Student: The target is an HPF/RaiA family ribosome-associated protein from Uliginosibacterium sp.

Target sequence: MRTIIHSKDLEVDDVLREHIERRTLMSFSRLGERISRIEIFLSDLNGPRGGVDKHCKIEVHLTNLPLAVLDDLDSDVIRLVDRALARTTRLVSKRLERAQQVHRHRFSAEARFA

Starting nanobody, numbered sequentially: QVQLQESGGGLVQAGGSLRLSCTASGRTSSISLMGWFRQAPGKEREFVATVDVDEDFTDYADSVKGRFTISRDNAKNTVYLQMNSLKPEDTAVYYCAAVARISYLPFNYKVYWGQGTQVTVSS

Predicted starting complex, target first:
């Protein structure tokens, strides 16, 4: 499972990079067979009040399934990443569970005539 | 181009309840996330709750879990924040936020904010 971190207008130092990579591995290790890569996009969006608004998009590339995409917003980059990864893990789990249910239905029907 | 209209703020005693609402208009089909943030005097704006538009996933700040509930009405492009068991620490201006994709290019998202609604919790 490969993790790629992209950033715009937000610095990703070694501490943050290590945190992201560790959390990504922890979040997706049990699902890793079906995941080809994870791309994380971090940026700083200026709010109308001059505050620092940080955005995270996570793209999970799945084997033989559509791309899973989810985004999040926070002022704290650590909370942003942790929440985005947790929510994306739930999204990917739901997609894989849904795909397994479809596969079971087709497989069960085919097996009955053998 | 998304506009957000907030309502439901006010003054309430500790232990009480309020319900905030936020209605999105304009190019609402591009919205991926809606949520609530708050800012107390002298503090930075902080996350309160979010709801994912397509998958109905919700999440909450630890300080409000179990007391606040975010929900949405897709027919009206409206999100609600039900705030129960309010504490003086919840006193803040509450902002509705919506994140929208403005093009297919990477990093091409925009955040839209409401004007804020004051919530004051007296002891």
């Amino acid at each position: 499972m490969r993790t790629i971190i992209h950033s715009k207008d937000l610095e990703v130092d070694d501490v943050l990079r290590e945190h992201i990579e560790r959390r990504t591995l922890m979040s997706f290790s049990r699902l890793g067979e079906r995941i080809s890569r994870i791309e994380i996009f971090l940026s700083d969006l200026n709010g109308p009040r001059g505050g620092v608004d940080k955005h995270c998009k996570i793209e999970v590339h799945l084997t033989n399934l559509p791309l899973a995409v989810l985004d999040d917003l926070d002022s704290d980059v650590i909370r942003l990443v942790d929440r985005a990864l947790a929510r994306t893990t739930r999204l990917v789990s739901k997609r894989l569970e849904r795909a397994q249910q479809v596969h079971r239905h087709r497989f069960s029907a085919e097996a009955r005539f053998a | 181009q998304v506009q957000l209209q907030e309502s439901g703020g006010g003054l309430v005693q500790a232990g009480g309840s309020l319900r905030l609402s936020c209605t999105a208009s304009g190019r609402t089909s591009s919205i991926s996330l809606m949520g609530w943030f708050r800012q107390a005097p002298g503090k930075e704006r902080e996350f309160v709750a979010t709801v994912d538009v397509d998958e109905d996933f919700t999440d909450y700040a630890d300080s409000v879990k179990g007391r606040f509930t975010i929900s949405r009405d897709n027919a009206k492009n409206t999100v609600y924040l039900q705030m129960n068991s309010l504490k003086p620490e919840d006193t803040a201006v509450y902002y509705c936020a919506a994140v929208a994709r403005i093009s297919y290019l990477p990093f091409n998202y925009k955040v839209y904010w409401g004007q804020g609604t004051q919530v004051t919790v007296s002891s």

Tutor: All the structures and effects discussed here come from a prediction model, and none has been measured.

Student: What does E55M/Y109Q do to the nanobody?

Tutor: Predicted binding is greatly reduced. In CDR2, E55 lies against the target's L91 and forms a salt bridge with its K94; methionine touches both but has no charge. In CDR3, Q109 keeps the tyrosine's contacts with target H55 and K57 and adds a hydrogen bond to D71. The lost charge or the lost ring could be responsible, but this candidate cannot separate them.

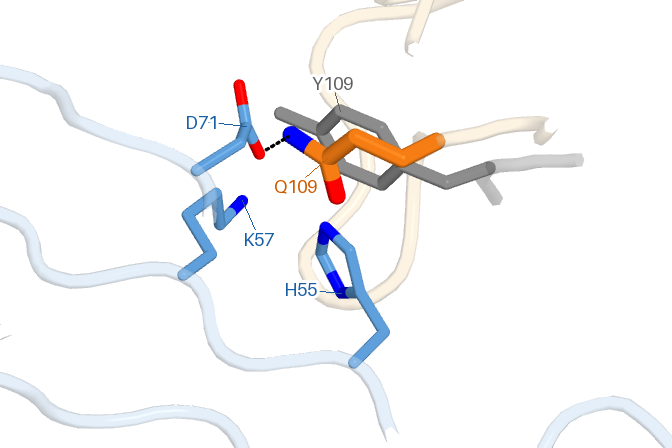
Y109Q beside target H55, K57 and D71, with the old side chain in gray, the new one in orange and target residues in blue. Here and below, any dashes link polar atoms that lie close in one sampled model; some don't hold up in repeat predictions, and the text doesn't count them.

Student: What about F57Y, in CDR2?

Tutor: This mutation is predicted to be damaging. In the parent, still the starting design, F57 rests against R90, L91 and K94 on a target helix. Tyrosine retains only R90. Its added hydroxyl may be hard to accommodate near a leucine and the hydrocarbon stem of a lysine.

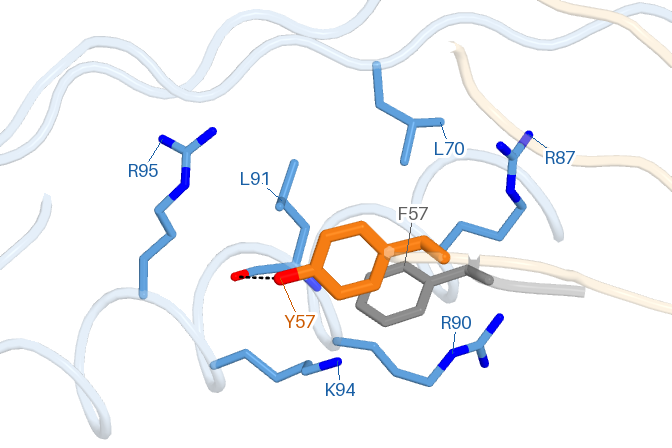
F57Y with target L70, R87, R90, L91, K94 and R95.

Student: And D59Q/Y109R?

Tutor: Predicted binding is sharply reduced, and the model finds no reliable placement for the nanobody. In the parent, D59 of CDR2 touches target R83, while Y109 meets H55 and K57. Arginine at 109 might be repelled by that lysine, though either mutation could be at fault.

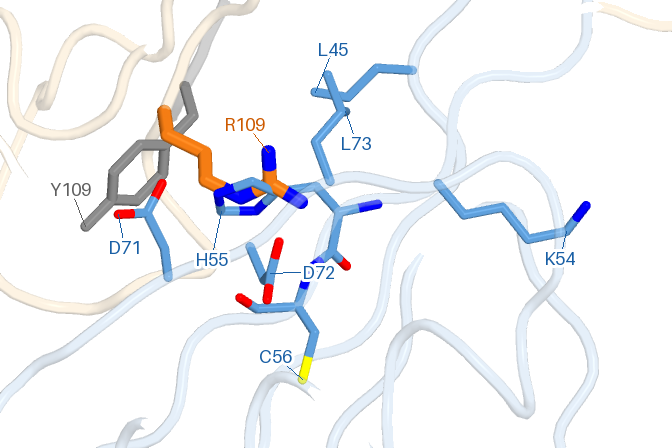
Y109R laid onto the parent's pose, among target L45, K54, H55, C56, D71, D72 and L73.

Student: How does T50I fare in CDR2?

Tutor: It is predicted to be tolerated, with no clear gain. T50 only grazes target D72 and R87, whereas isoleucine reaches R83. The nanobody's F47 picks up target D74 and R79, but its F57 loses R90. These shifts may roughly cancel, and the parent stays.

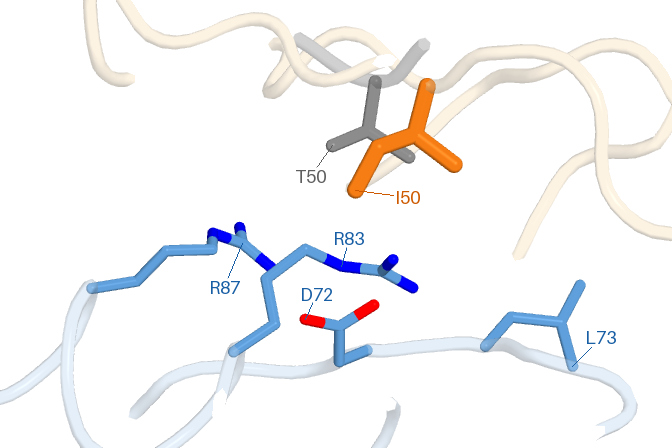
T50I near target D72, L73, R83 and R87.

Student: What happens with F57W?

Tutor: Predicted binding is much reduced. Tryptophan touches target R87 and R90 but gives up L91 and K94, and the nanobody's Y109 loses target K57. New CDR3 contacts with target V69 and D71 do not compensate. Like tyrosine, this larger ring seems unable to settle against L91.

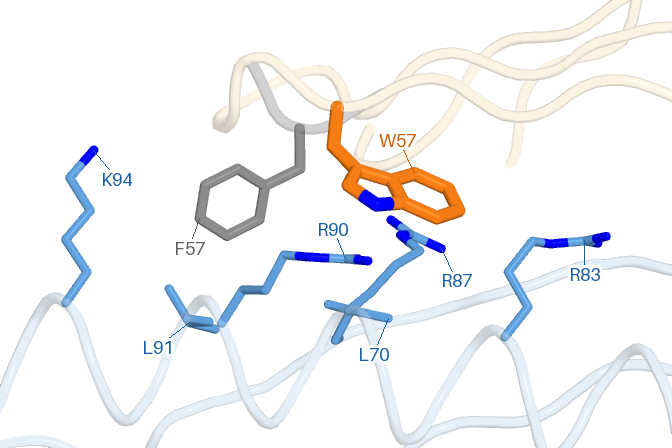
F57W with target L70, R83, R87, R90, L91 and K94.

Student: What is the effect of F107N/Y109L, both in CDR3?

Tutor: The pair is predicted to be severely damaging, leaving no dependable model of the complex. The parent's F107 covers a patch of target strands made of H6, S7, K8, F41, L42 and S43, with Y109 nearby on H55 and K57. Removing both rings probably takes away much of that surface coverage, but their separate shares are unknown.

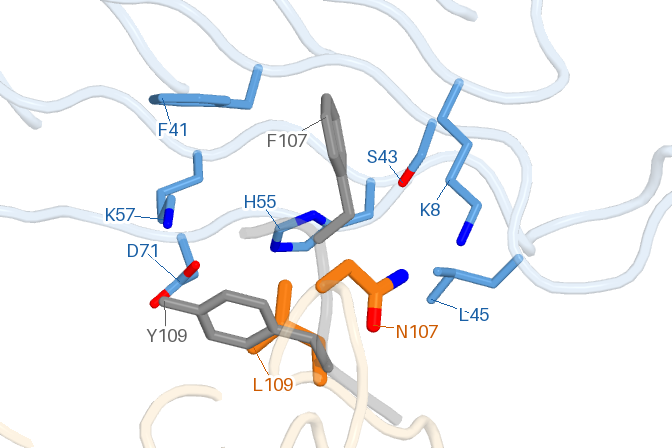
F107N/Y109L with target K8, F41, S43, L45, H55, K57 and D71.

Student: How about T50E?

Tutor: Predicted binding is reduced. The nanobody adopts a different pose, in which E50 hydrogen-bonds to target H103, in place of threonine's faint contact with D72 and R87. Since isoleucine is accommodated here, charge is a likelier problem than size, perhaps because the original pose would put glutamate near the acidic D72.

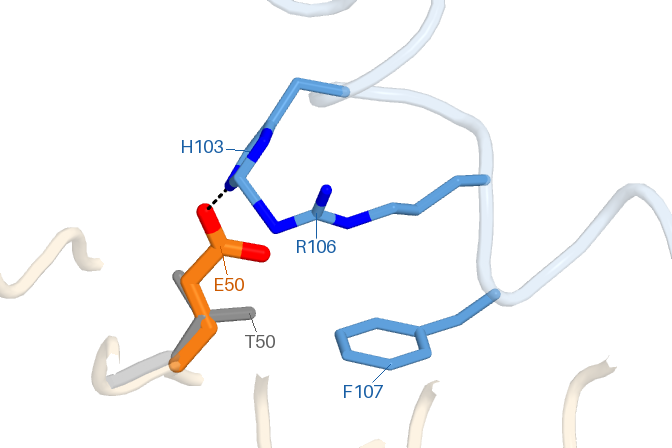
T50E with the parent laid onto the new pose, beside the target's H103, R106 and F107.

Student: What does V111W do in CDR3?

Tutor: It is predicted to be highly damaging. V111 nestles against target L45 and L73, and with tryptophan the model cannot place the nanobody with any certainty. The nanobody's F37, V99 and W113 also gather around L73, so there may be no room for a bulky ring.

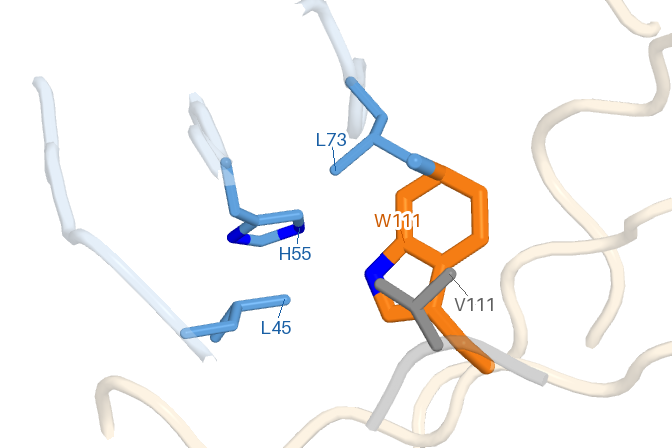
V111W near target L45, H55 and L73.

Student: And L33H, in CDR1?

Tutor: Predicted binding is strongly reduced, and no trustworthy pose emerges. L33 lies against D72 on a target strand. Histidine might seem a reasonable partner for an aspartate, so that contact alone does not explain the result. Leucine's shape or nonpolar character may be what matters.

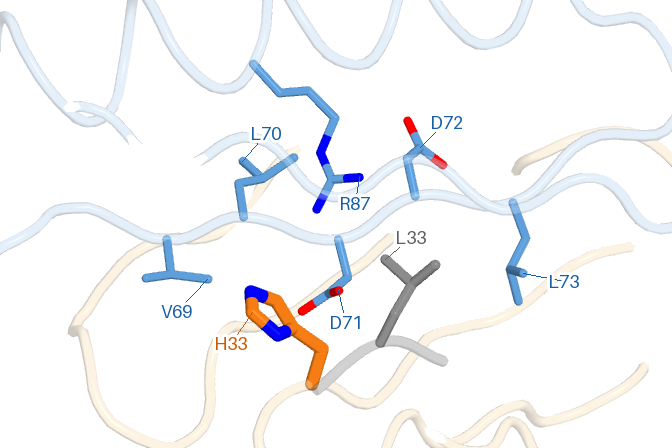
L33H with target V69, L70, D71, D72, L73 and R87.

Student: How does V111T turn out?

Tutor: This mutation is predicted to be very damaging, again without a credible pose. Threonine is about the size of valine but would bring a hydroxyl to target L45 and L73. Together with tryptophan, it suggests that this position needs a side chain both compact and nonpolar.

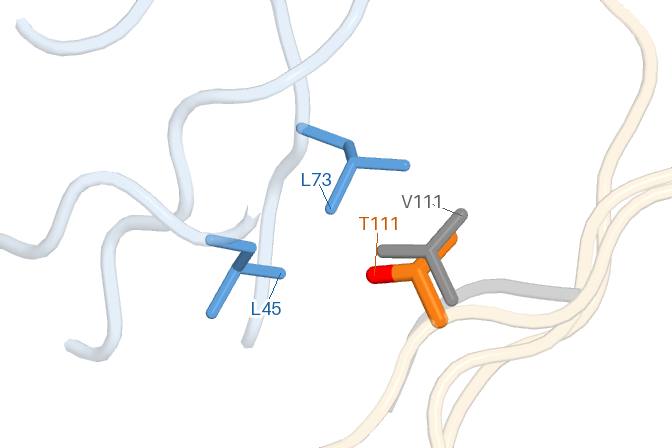
V111T beside target L45 and L73.

Student: What about E55F?

Tutor: Predicted binding is greatly reduced. Phenylalanine keeps the contact with target L91 and touches R95, but the salt bridge to K94 disappears. Methionine also lacks that bridge, and here no second mutation clouds the comparison. I infer that this basic stretch of helix favors an acidic partner at 55.

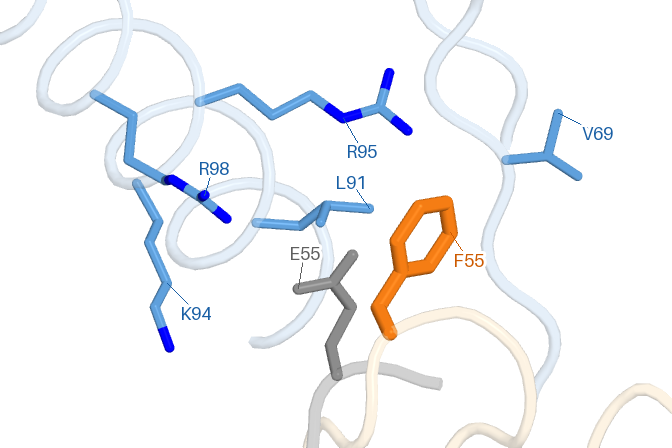
E55F with target V69, L91, K94, R95 and R98.

Student: What does D59A do?

Tutor: Predicted binding is improved, and this candidate becomes the parent. D59 touches target R83 without forming a salt bridge, while alanine touches both R83 and R87. A small methyl group may fit closer to the arginine stems and avoid the cost of partly burying a carboxylate. A nearby positive charge does not always call for an acid.

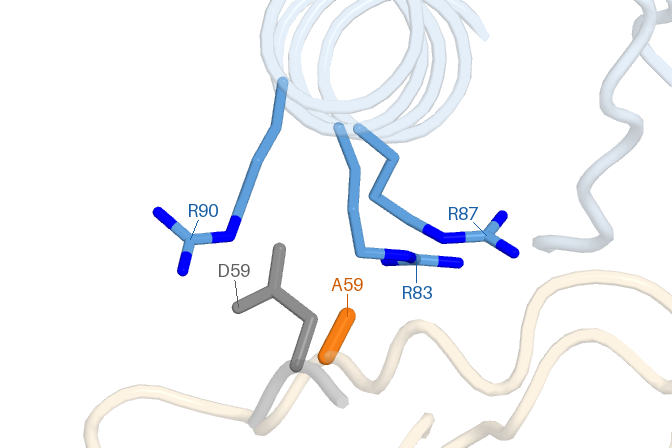
D59A beside target R83, R87 and R90.

Student: What happens when F57L is added?

Tutor: It is predicted to be advantageous, so it is carried forward with D59A. Leucine gives up target K94 but keeps R90 and L91, and gains a hydrogen bond to R87 involving the backbone. The nanobody's T50 now rests against R87 too. A smaller nonpolar side chain probably lets CDR2 sit closer to the helix, which fits the losses with larger rings.

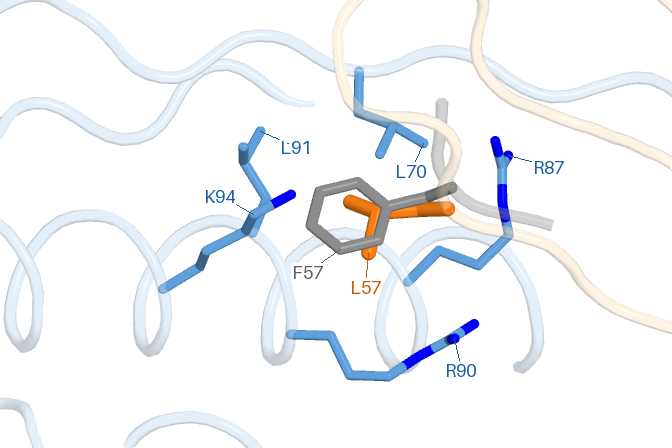
F57L with target L70, R87, R90, L91 and K94.

Student: And S32T/L57I on that parent?

Tutor: With this pair, predicted binding is improved, and both mutations are kept. In CDR1, T32 preserves serine's hydrogen bond to target D71. I57 retains leucine's interactions and adds side-chain contact with target L70 and R87. Its branching may fill the space between strand and helix better, but neither mutation can take the credit alone.

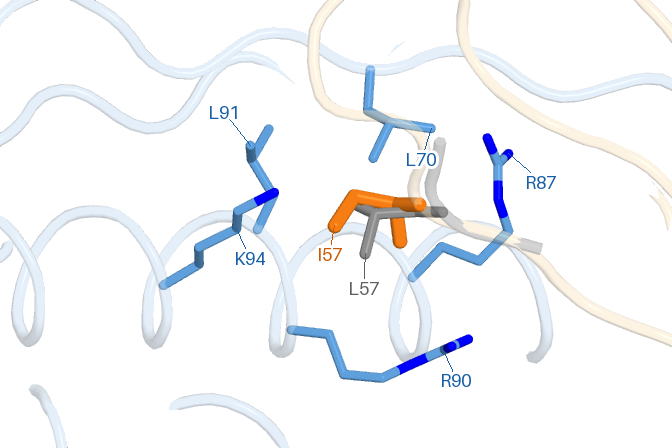
L57I with target L70, R87, R90, L91 and K94.

Student: How does F107Y compare?

Tutor: Predicted binding is essentially unchanged, so the parent stays. Tyrosine keeps the contacts with target S7, K8, F41 and S43, loses H6, and forms a hydrogen bond to the backbone of S7. The patch seems to accept a hydroxyl without rewarding it.

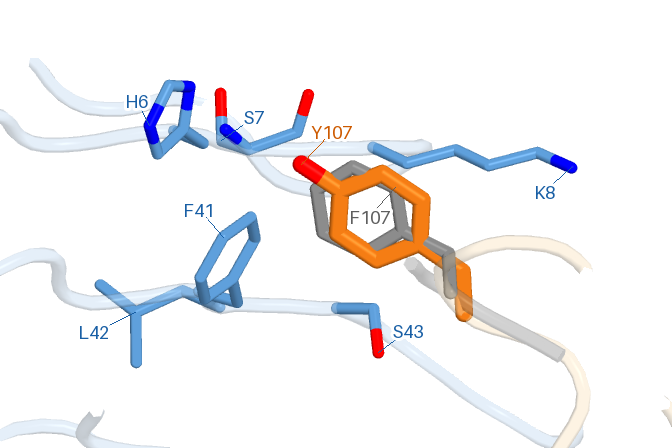
F107Y over target H6, S7, K8, F41, L42 and S43.

Student: What about F107L?

Tutor: Leucine is predicted to be tolerated, though it does not displace the parent. It touches only K8 and F41 on the target, letting go of H6, S7 and S43. A ring therefore seems dispensable in this parent, and nonpolar contact with F41 and the K8 stem may be enough.

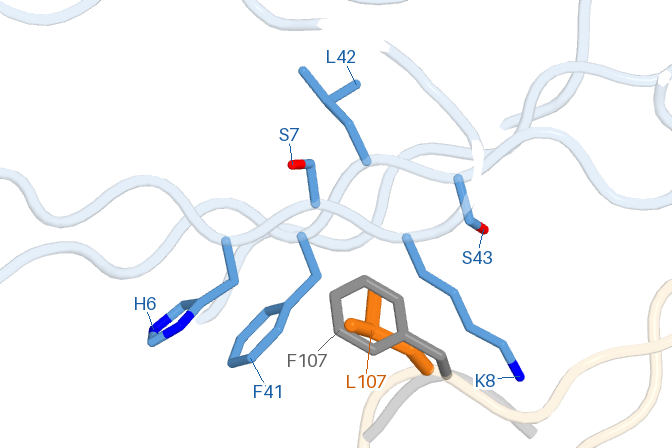
F107L over target H6, S7, K8, F41, L42 and S43.

Student: And D54P, in CDR2?

Tutor: Predicted binding is about unchanged, and the mutation is not kept. Neither aspartate nor proline makes a lasting contact with the target. The neighboring E55 loses a salt bridge that it forms with target R98 in the parent, which suggests that this particular bridge matters little.

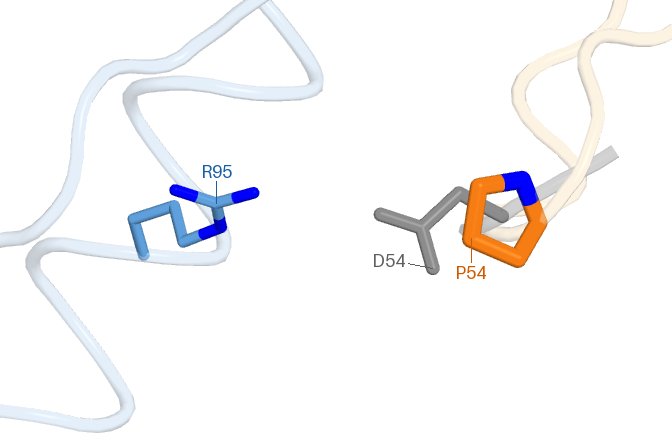
D54P near target R95.

Student: Which design is best overall?

Tutor: The one carrying S32T/F57I/D59A. Its predicted binding is greatly improved over the start, and its interface is modelled with confidence.

Final sequence: QVQLQESGGGLVQAGGSLRLSCTASGRTSSITLMGWFRQAPGKEREFVATVDVDEDITAYADSVKGRFTISRDNAKNTVYLQMNSLKPEDTAVYYCAAVARISYLPFNYKVYWGQGTQVTVSS

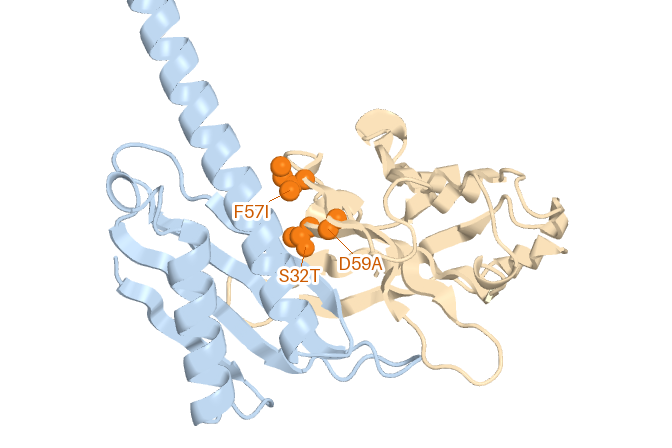
The whole final complex, with the target in pale blue, the nanobody in pale orange and the side chains that differ from the start as orange spheres.

Student: So what does this target want from a binder?

Tutor: Along the target's helix, the predictions favor an acid at nanobody position 55, facing K94, R95 and R98. They favor a branched aliphatic residue at 57, against L91 and the arginine stems, and a small alanine at 59, beside R83 and R87.

On the strands, they favor compact, nonpolar V111 in the cluster around target L73, leucine at 33 against D72, and serine or threonine at 32 to hydrogen-bond with D71. Position 107 accepts phenylalanine, tyrosine or leucine over target F41. Tyrosine at 109, against target H55 and K57, is the cautious choice, although it is only ever replaced alongside another mutation.

The predictions argue against tyrosine or tryptophan at 57, trading the acid at 55 for a hydrophobic residue, glutamate at 50, histidine at 33, and either bulk or polarity at 111.